Editing a minibinder against a Dabb family protein

The target is a Dabb family protein from Flavobacteriaceae.

Target sequence: MKVDSNNFEPTFVHNVYFWLKNPNSEDDKKVFKTSLRKFLDASKYANTNFIGVAPNATRDVVDGSFTFSLLVSFTSVENQQKYQDEEAHLTFIEESAHLWDKVVVYDSTTI

Starting binder sequence: MFEEKGWTEEQRRQYEKNPELFEEMVREFRREGSAGPVFERLIREPRTDEDRQLLLAFVKYARYLKRQARRAQ

Predicted structure:
């Protein structure tokens, strides 16, 4: 059965990078992280997820300017579309959009 | 009254300025039960306060449409 043998072969990966208006505000970062974690834990359609921060990298090819990164995997394009309209996602946007300066999205599908 | 959507004045203005976008959202919602594709377009690059208000107007309208669909059943 496929349940155990292929946990990390998504068909669609949704990568999002957030720049906050006040990236040095611990209060703003706490609100953002708490709201994002709550959304992802409630999502019915996200398969796996990862919330990250820019590492302390000095190589020129590494763009560390973002405040938070998000990776979400999906088993289908349909699930990614449903994820976008989930009530938990709408709540996350309503709670956190005032904190955002810039958002960049990179979607990709499996080879 | 448009107060049912919980819009601020700026959010209502964004709705009024973007009739084709919100009409597209209603059509997509009726067809799919989801406004996902329209929503993806709005979220990609909200770079200004105006863009963020449009996104929030859209979020509140999507919730309104879900409530209306539930009442019609």
């Amino acid at each position: 059965m496929k349940v155990d043998s292929n946990n990390f072969e998504p068909t669609f990966v949704h990568n999002v990078y957030f720049w906050l208006k006040n990236p040095n505000s611990e209060d703003d970062k706490k609100v953002f992280k708490t709201s994002l974690r709550k959304f992802l834990d409630a999502s019915k359609y996200a398969n796996t997820n990862f919330i990250g921060v820019a590492p302390n990298a000095t190589r020129d090819v590494v763009d560390g300017s973002f405040t938070f990164s998000l990776l979400v995997s999906f088993t289908s394009v349909e699930n990614q579309q449903k994820y976008q309209d989930e009530e938990a996602h709408l709540t996350f946007i309503e709670e956190s959009a005032h904190l955002w300066d810039k958002v960049v999205v990179y979607d990709s599908t499996t080879i | 009254m448009f107060e049912e959507k919980g819009w601020t004045e700026e959010q209502r203005r964004q709705y009024e300025k973007n009739p084709e976008l919100f009409e597209e959202m209603v059509r997509e919602f009726r067809r799919e039960g989801s406004a996902g594709p329209v929503f993806e377009r709005l979220i990609r690059e909200p770079r200004t306060d105006e863009d963020r208000q449009l996104l929030l107007a859209f979020v509140k309208y999507a919730r309104y449409l879900k409530r209306q669909a539930r009442r019609a059943q």

All structures and binding outcomes described here are computed predictions, not measurements.

Round 1 gives the binder serine in place of Ala35 and histidine in place of Glu40. Ala35 makes a backbone hydrogen bond to the target's Asp85, and Glu40 lies near the like charge of the target's Asp107. Predicted binding is about the same, so the starting design remains the parent, the best design so far. The variant cannot be placed reliably, and removing the like charge brings no evident gain.

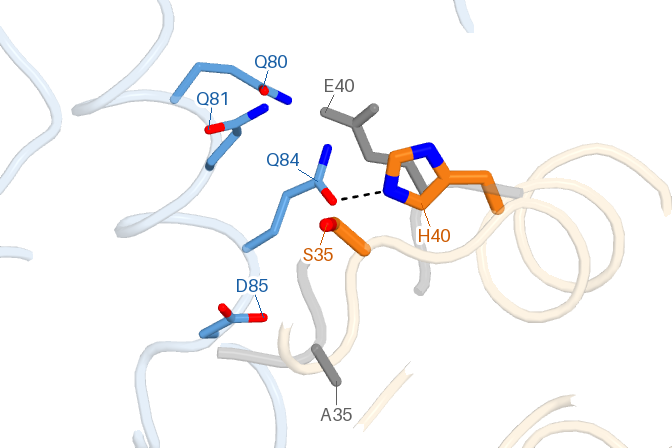
Histidine for Glu40 and serine for Ala35 near the target's Gln84 and Asp85, with old side chains gray, new ones orange and target residues blue. In every panel, a dashed line is a polar contact in that particular model; a bond that most other predictions lack is treated as absent in the text.

Round 2 puts leucine in place of Asp49 and glutamate in place of Arg63. Asp49 forms a salt bridge with the target's Lys21. Arg63 bridges to the target's Glu87 and Glu94, hydrogen-bonds to Thr91 and the Glu87 backbone, and rests on Leu90. The pair is predicted to impair binding. The pose is uncertain, but both edits remove salt bridges, and the new glutamate would face its own charge.

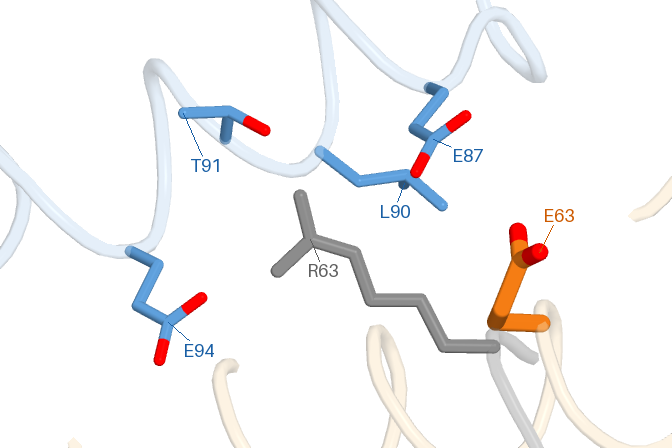
Glutamate for Arg63, with the target's Glu87, Leu90, Thr91 and Glu94.

Round 3 tries tryptophan in place of Arg44, which pairs with the target's Asp107. Predicted binding hardly changes, and the parent stays. No dependable pose emerges, though the result suggests that this salt bridge contributes little.

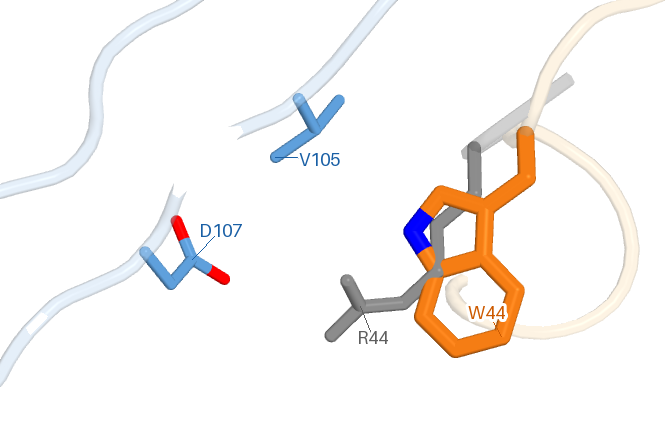
Tryptophan for Arg44, with the target's Val105 and Asp107.

Round 4 brings asparagine in place of Glu40, near the target's Asp107, and lysine in place of Leu56, which lies against the target's Ile93. The variant is predicted to bind about as well as the parent and is not kept. The new side chains only graze the target's Gln84 and Glu94, respectively. Binder Ser34 and Ile43 gain hydrogen bonds while Ala35 and Arg52 lose some, so the changes may cancel.

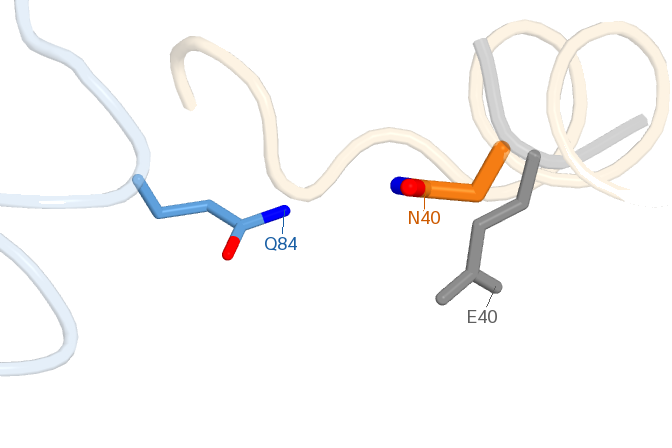
Asparagine for Glu40 near the target's Gln84, with the old binder laid onto the new pose.

Round 5 sets histidine in place of Phe39 and tryptophan in place of Arg63. Phe39 touches the target's Gln84, Leu90 and Ile93, while Arg63 links its Glu87 and Glu94. Together the edits are predicted to weaken binding. The placement is unreliable, but tryptophan cannot form salt bridges, and histidine may be too polar for the hydrophobic patch.

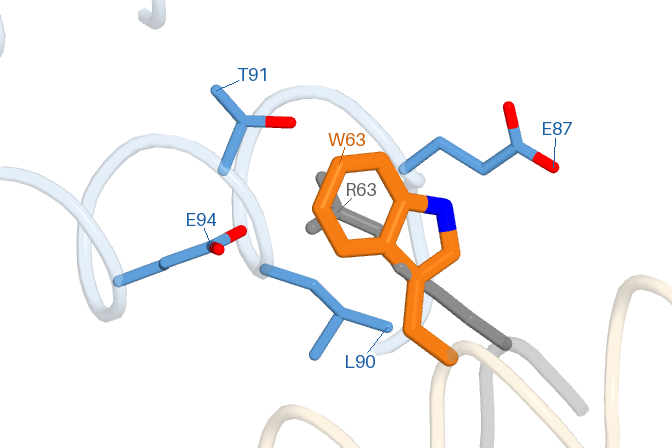
Tryptophan for Arg63, with the target's Glu87, Leu90, Thr91 and Glu94.

Round 6 tests glutamine in place of Glu40, the acid near the target's Asp107. Binding is predicted to stay level, and the parent is retained. Gln40 makes no lasting contact, and binder Phe39 leaves the target's Gln84. Since this edit alone removes the charge without benefit, the repulsion is probably minor.

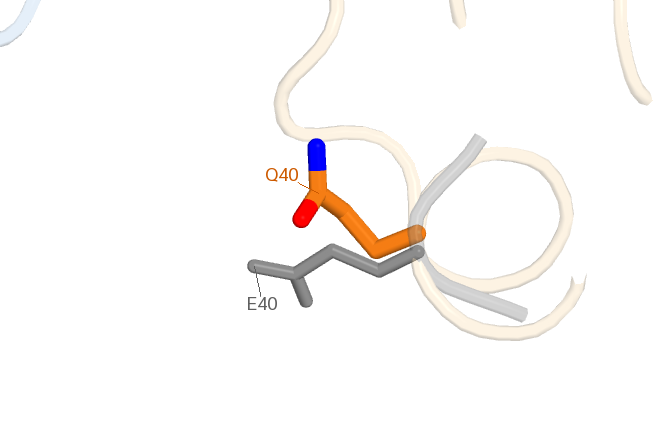
Glutamine for Glu40, with the old binder laid onto the new pose and no target residue near enough to draw.

Round 7 puts isoleucine in place of Phe39, whose ring meets the target's Gln84, Leu90 and Ile93. The edit is predicted to improve binding greatly, and this variant becomes the parent. Ile39 keeps only the Ile93 contact, but binder Ser34 now meets the target's Asp85, Glu40 hydrogen-bonds to its Gln84, and Ile43 reaches its Val103. The smaller side chain probably lets this stretch of the binder seat better.

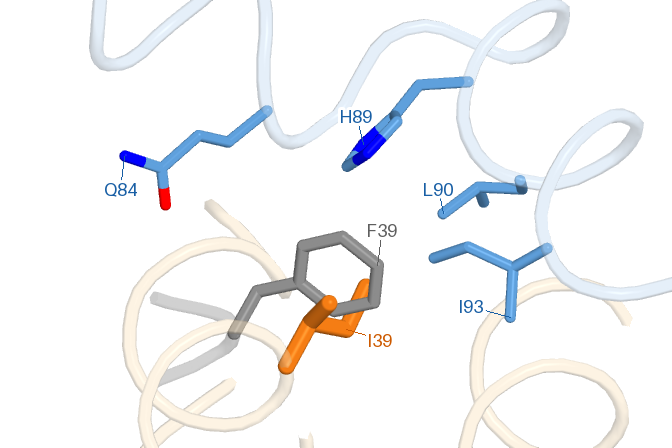
Isoleucine for Phe39, with the target's Gln84, His89, Leu90 and Ile93.

Round 8 combines threonine in place of Arg44 with arginine in place of Lys66. In this parent, Arg44 only brushes the target's Val105, while Lys66 bridges to its Asp85 and Glu87 and hydrogen-bonds to the Asp85 backbone. The variant is predicted to bind far worse. Thr44 settles against Val105 and Arg66 keeps the lysine's partners. Binder Ile39 gives way to Ile43 at the target's Ile93, and Arg52 leaves the target's Ala97, but these shifts hardly explain so large a loss.

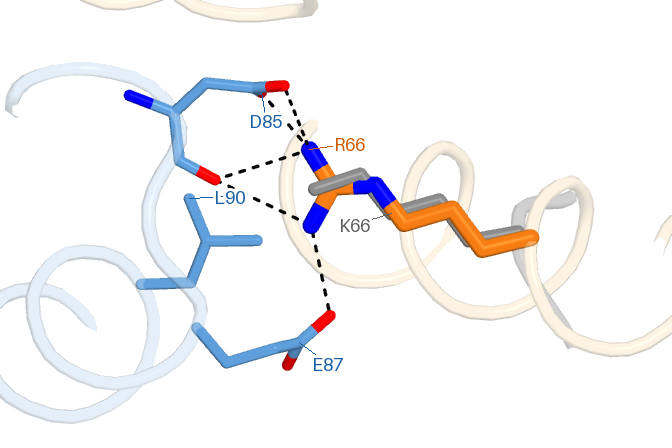
Arginine for Lys66, with the target's Asp85, Glu87 and Leu90.

Round 9 uses asparagine in place of both Glu40 and Leu56. Glu40 now touches and hydrogen-bonds to the target's Gln84, and Leu56 covers its Ile93 and Glu94. Predicted binding weakens sharply, with no trustworthy pose. The shorter, polar side chains may give up both the hydrogen bond and nonpolar contact. Round 4 tolerated edits at these positions, but on a different parent with a less developed interface.

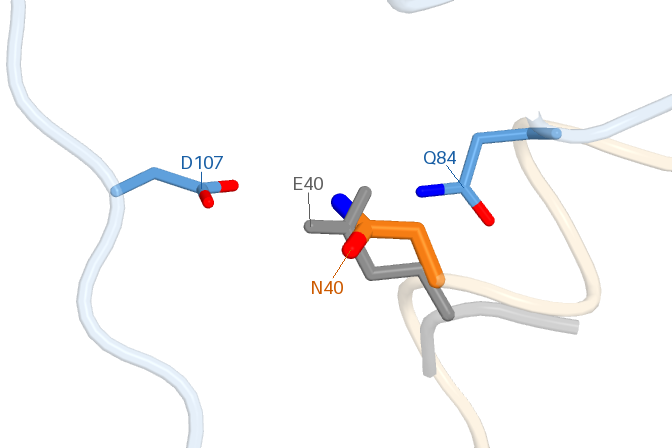
Asparagine for Glu40, with the target's Gln84 and Asp107.

Round 10 has histidine in place of Leu55 and alanine in place of Val59. Leu55 lies against the target's Ile93 and Trp100, and Val59 against its Leu90, Ile93 and Glu94. These edits are predicted to impair binding severely. The pose is unresolved, but adding polarity and removing bulk would both be expected to spoil the hydrophobic fit around Ile93.

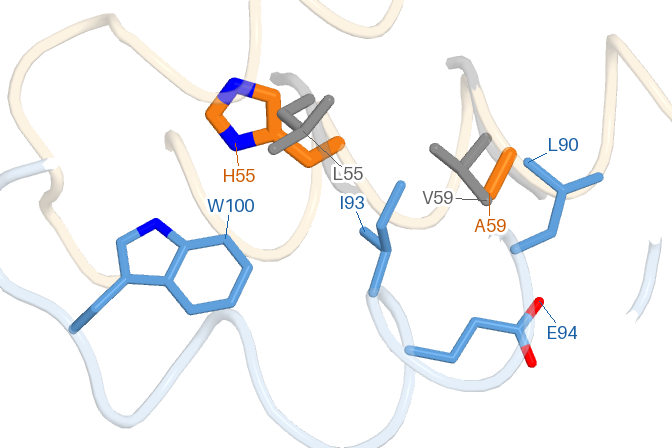
Alanine for Val59 and histidine for Leu55, with the target's Leu90, Ile93, Glu94 and Trp100.

Round 11 introduces serine in place of Leu55, beside the target's Ile93 and Trp100, and methionine in place of Arg63, partner of its Glu87, Thr91 and Glu94. The design is predicted to bind much worse and cannot be positioned with confidence. Serine offers little hydrophobic surface, and methionine has length but no charge, so either could be responsible.

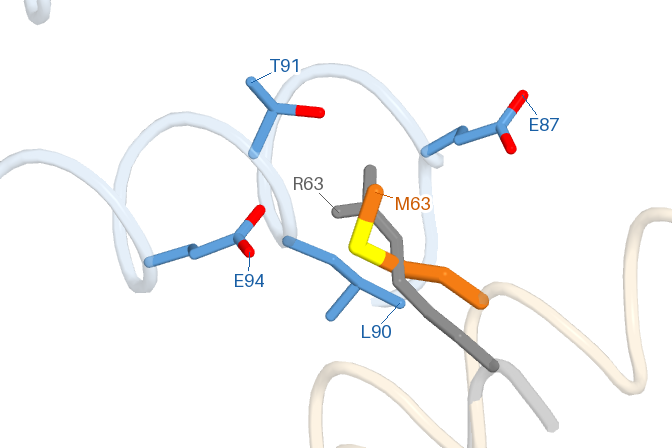
Methionine for Arg63, with the target's Glu87, Leu90, Thr91 and Glu94.

Round 12 installs arginine in place of both Leu56 and Lys60. Both original residues touch the target's Glu94, and Leu56 also meets its Ile93. The result is a steep fall in predicted binding, without a reliable pose. Although a nearby acid might seem to invite arginine, the bulky charged groups may crowd this surface and forfeit the leucine's fit.

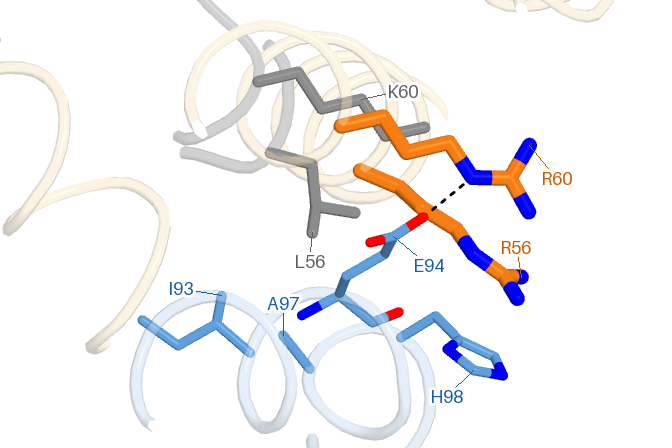
Arginines for Leu56 and Lys60, with the target's Ile93, Glu94, Ala97 and His98.

Round 13 pairs valine in place of Pro46 with arginine in place of Lys66. Pro46, in a loop, has no stable contact in this parent, and Lys66 engages the target's Asp85 and Glu87. The pair is predicted to strengthen binding, and both edits are carried forward. Val46 skims the target's Asp101 and Lys102, and Arg66 preserves the salt bridges. Binder Arg52 shifts from the target's Ala97 to Lys21, while Ser34 and Ile39 lose contacts. Neither edit can claim the gain alone, but arginine is evidently acceptable here, which casts suspicion on Thr44 in round 8.

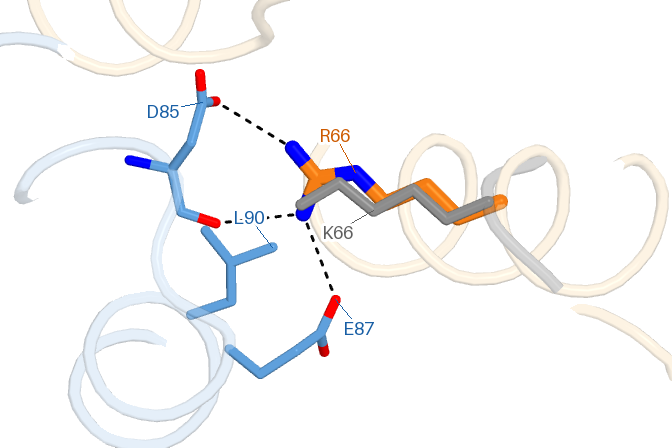
Arginine for Lys66, shown beside the target's Asp85, Glu87 and Leu90.

Round 14 takes phenylalanine in place of Ile39 and histidine in place of Val59. Ile39 now lightly touches the target's His89, Leu90 and Ile93, while Val59 sits against its Leu90, Ile93 and Glu94. Binding is predicted to be far worse, and the pose is doubtful. Undoing the round 7 edit probably costs something, and histidine may be too large and polar for the valine's site.

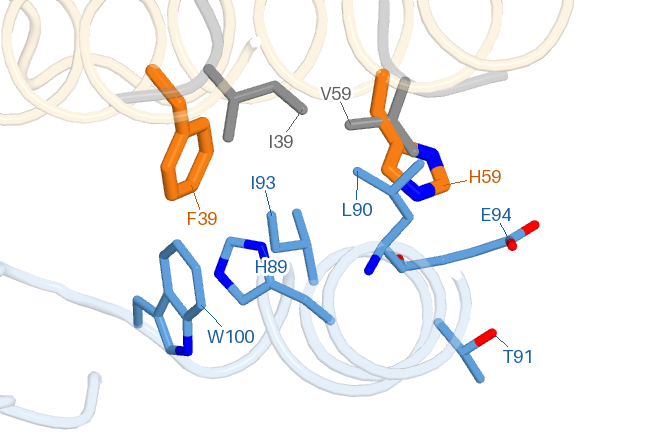
Histidine for Val59 and phenylalanine for Ile39, with target residues including Leu90, Ile93 and Glu94.

Round 15 puts leucine in place of Arg52 and glutamate in place of Lys60. Arg52 hydrogen-bonds to the backbone of the target's Trp100 and touches its His98 and like-charged Lys21. Lys60 rests on the target's Glu94. The combination is predicted to weaken binding greatly. No pose is secure, but leucine's side chain cannot hydrogen-bond, and glutamate would set one acid against another.

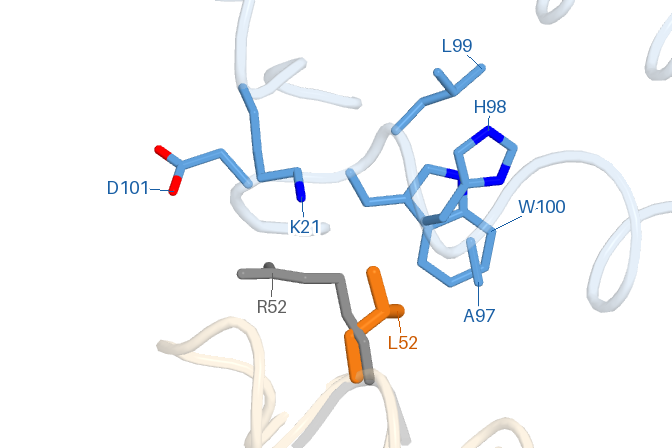
Leucine for Arg52 near the target's Lys21, His98 and Trp100, with the variant laid onto the earlier design's pose.

Round 16 offers alanine in place of Gln14 and valine in place of Ala62, neither of which holds a steady contact with the target. The variant is predicted to bind better and becomes the parent. Ala14, in the binder's first helix, still makes no lasting contact, and Val62 just reaches the target's Leu90. Added hydrophobic contact or better packing within the binder might help, but the contacts explain little.

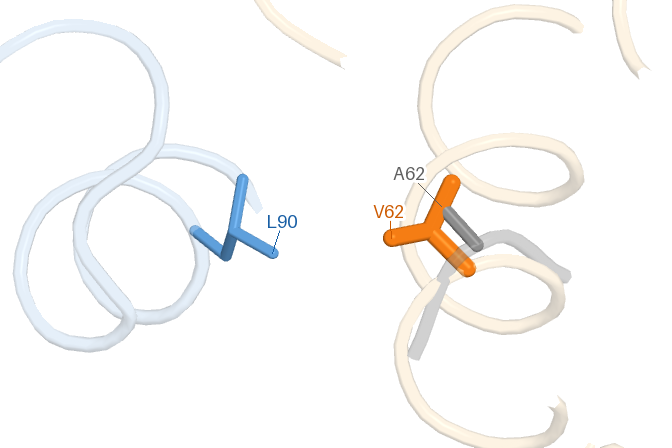
Valine for Ala62, with the target's Leu90.

Round 17 tries phenylalanine in place of Tyr61, which has no persistent target contact, and lysine in place of Arg66, which bridges to the target's Asp85 and Glu87. This is predicted to impair binding, so the parent stands. Phe61 stays clear of the target, and binder Arg63 gains contact with its Glu94. Lys66 keeps the backbone hydrogen bond and the Glu87 bridge but loses the Asp85 bridge. Arginine may span the acids more readily, though lysine reached both in an earlier parent and the lost tyrosine hydroxyl could also matter.

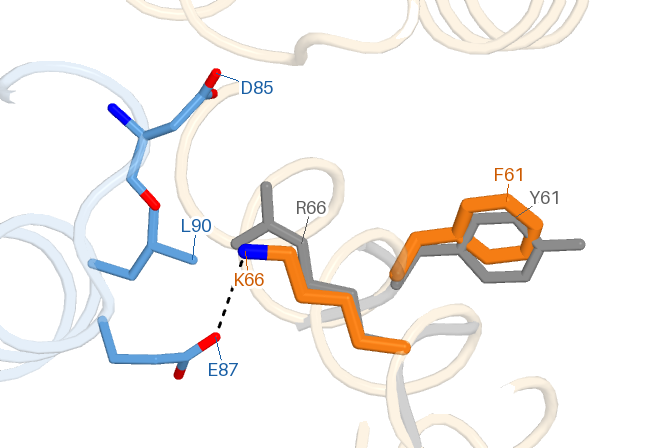
Lysine for Arg66 and phenylalanine for Tyr61, with the target's Asp85, Glu87 and Leu90.

The best design overall comes from round 16 and carries Ala14, Ile39, Val46, Val62 and Arg66. It is predicted to bind far better than the starting design, with a confidently modelled interface.

Final binder sequence: MFEEKGWTEEQRRAYEKNPELFEEMVREFRREGSAGPVIERLIREVRTDEDRQLLLAFVKYVRYLRRQARRAQ

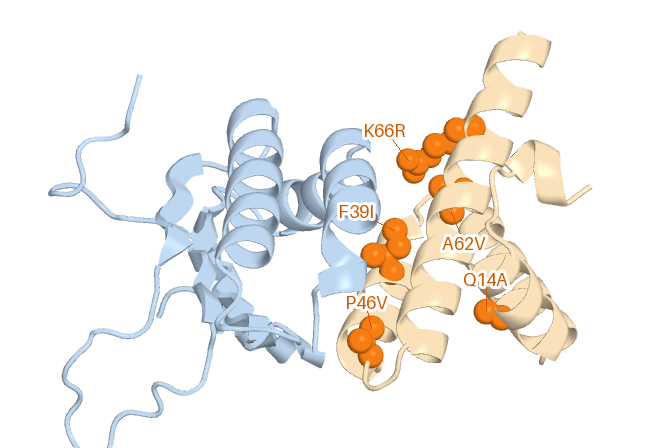
The final complex, with the target pale blue, the binder pale orange and side chains that differ from the start as orange spheres.

The predictions favor a hydrophobic center on the binder's fourth helix, with Leu55, Leu56 and Val59 covering the target's Ile93 and neighboring Leu90 and Trp100. Ile43 extends this surface to the target's Val103. At binder position 39 they prefer isoleucine to phenylalanine, the only gain traced to a single edit.

Around that center, they favor long basic side chains facing the target's acids: Arg63 for Glu87 and Glu94, Arg66 for Asp85 and Glu87, and Lys60 beside Glu94. At the other end, binder Arg52 hydrogen-bonds to the target's Trp100 backbone and Asp49 pairs with its Lys21. Neutralizing binder Glu40 brings no predicted benefit.

The predictions argue against small or polar residues in the hydrophobic center, acids facing Glu94, and the loss of Arg52 or Arg63. These warnings come from paired edits, mostly with uncertain poses, so they say more about each region's chemistry than about any single residue.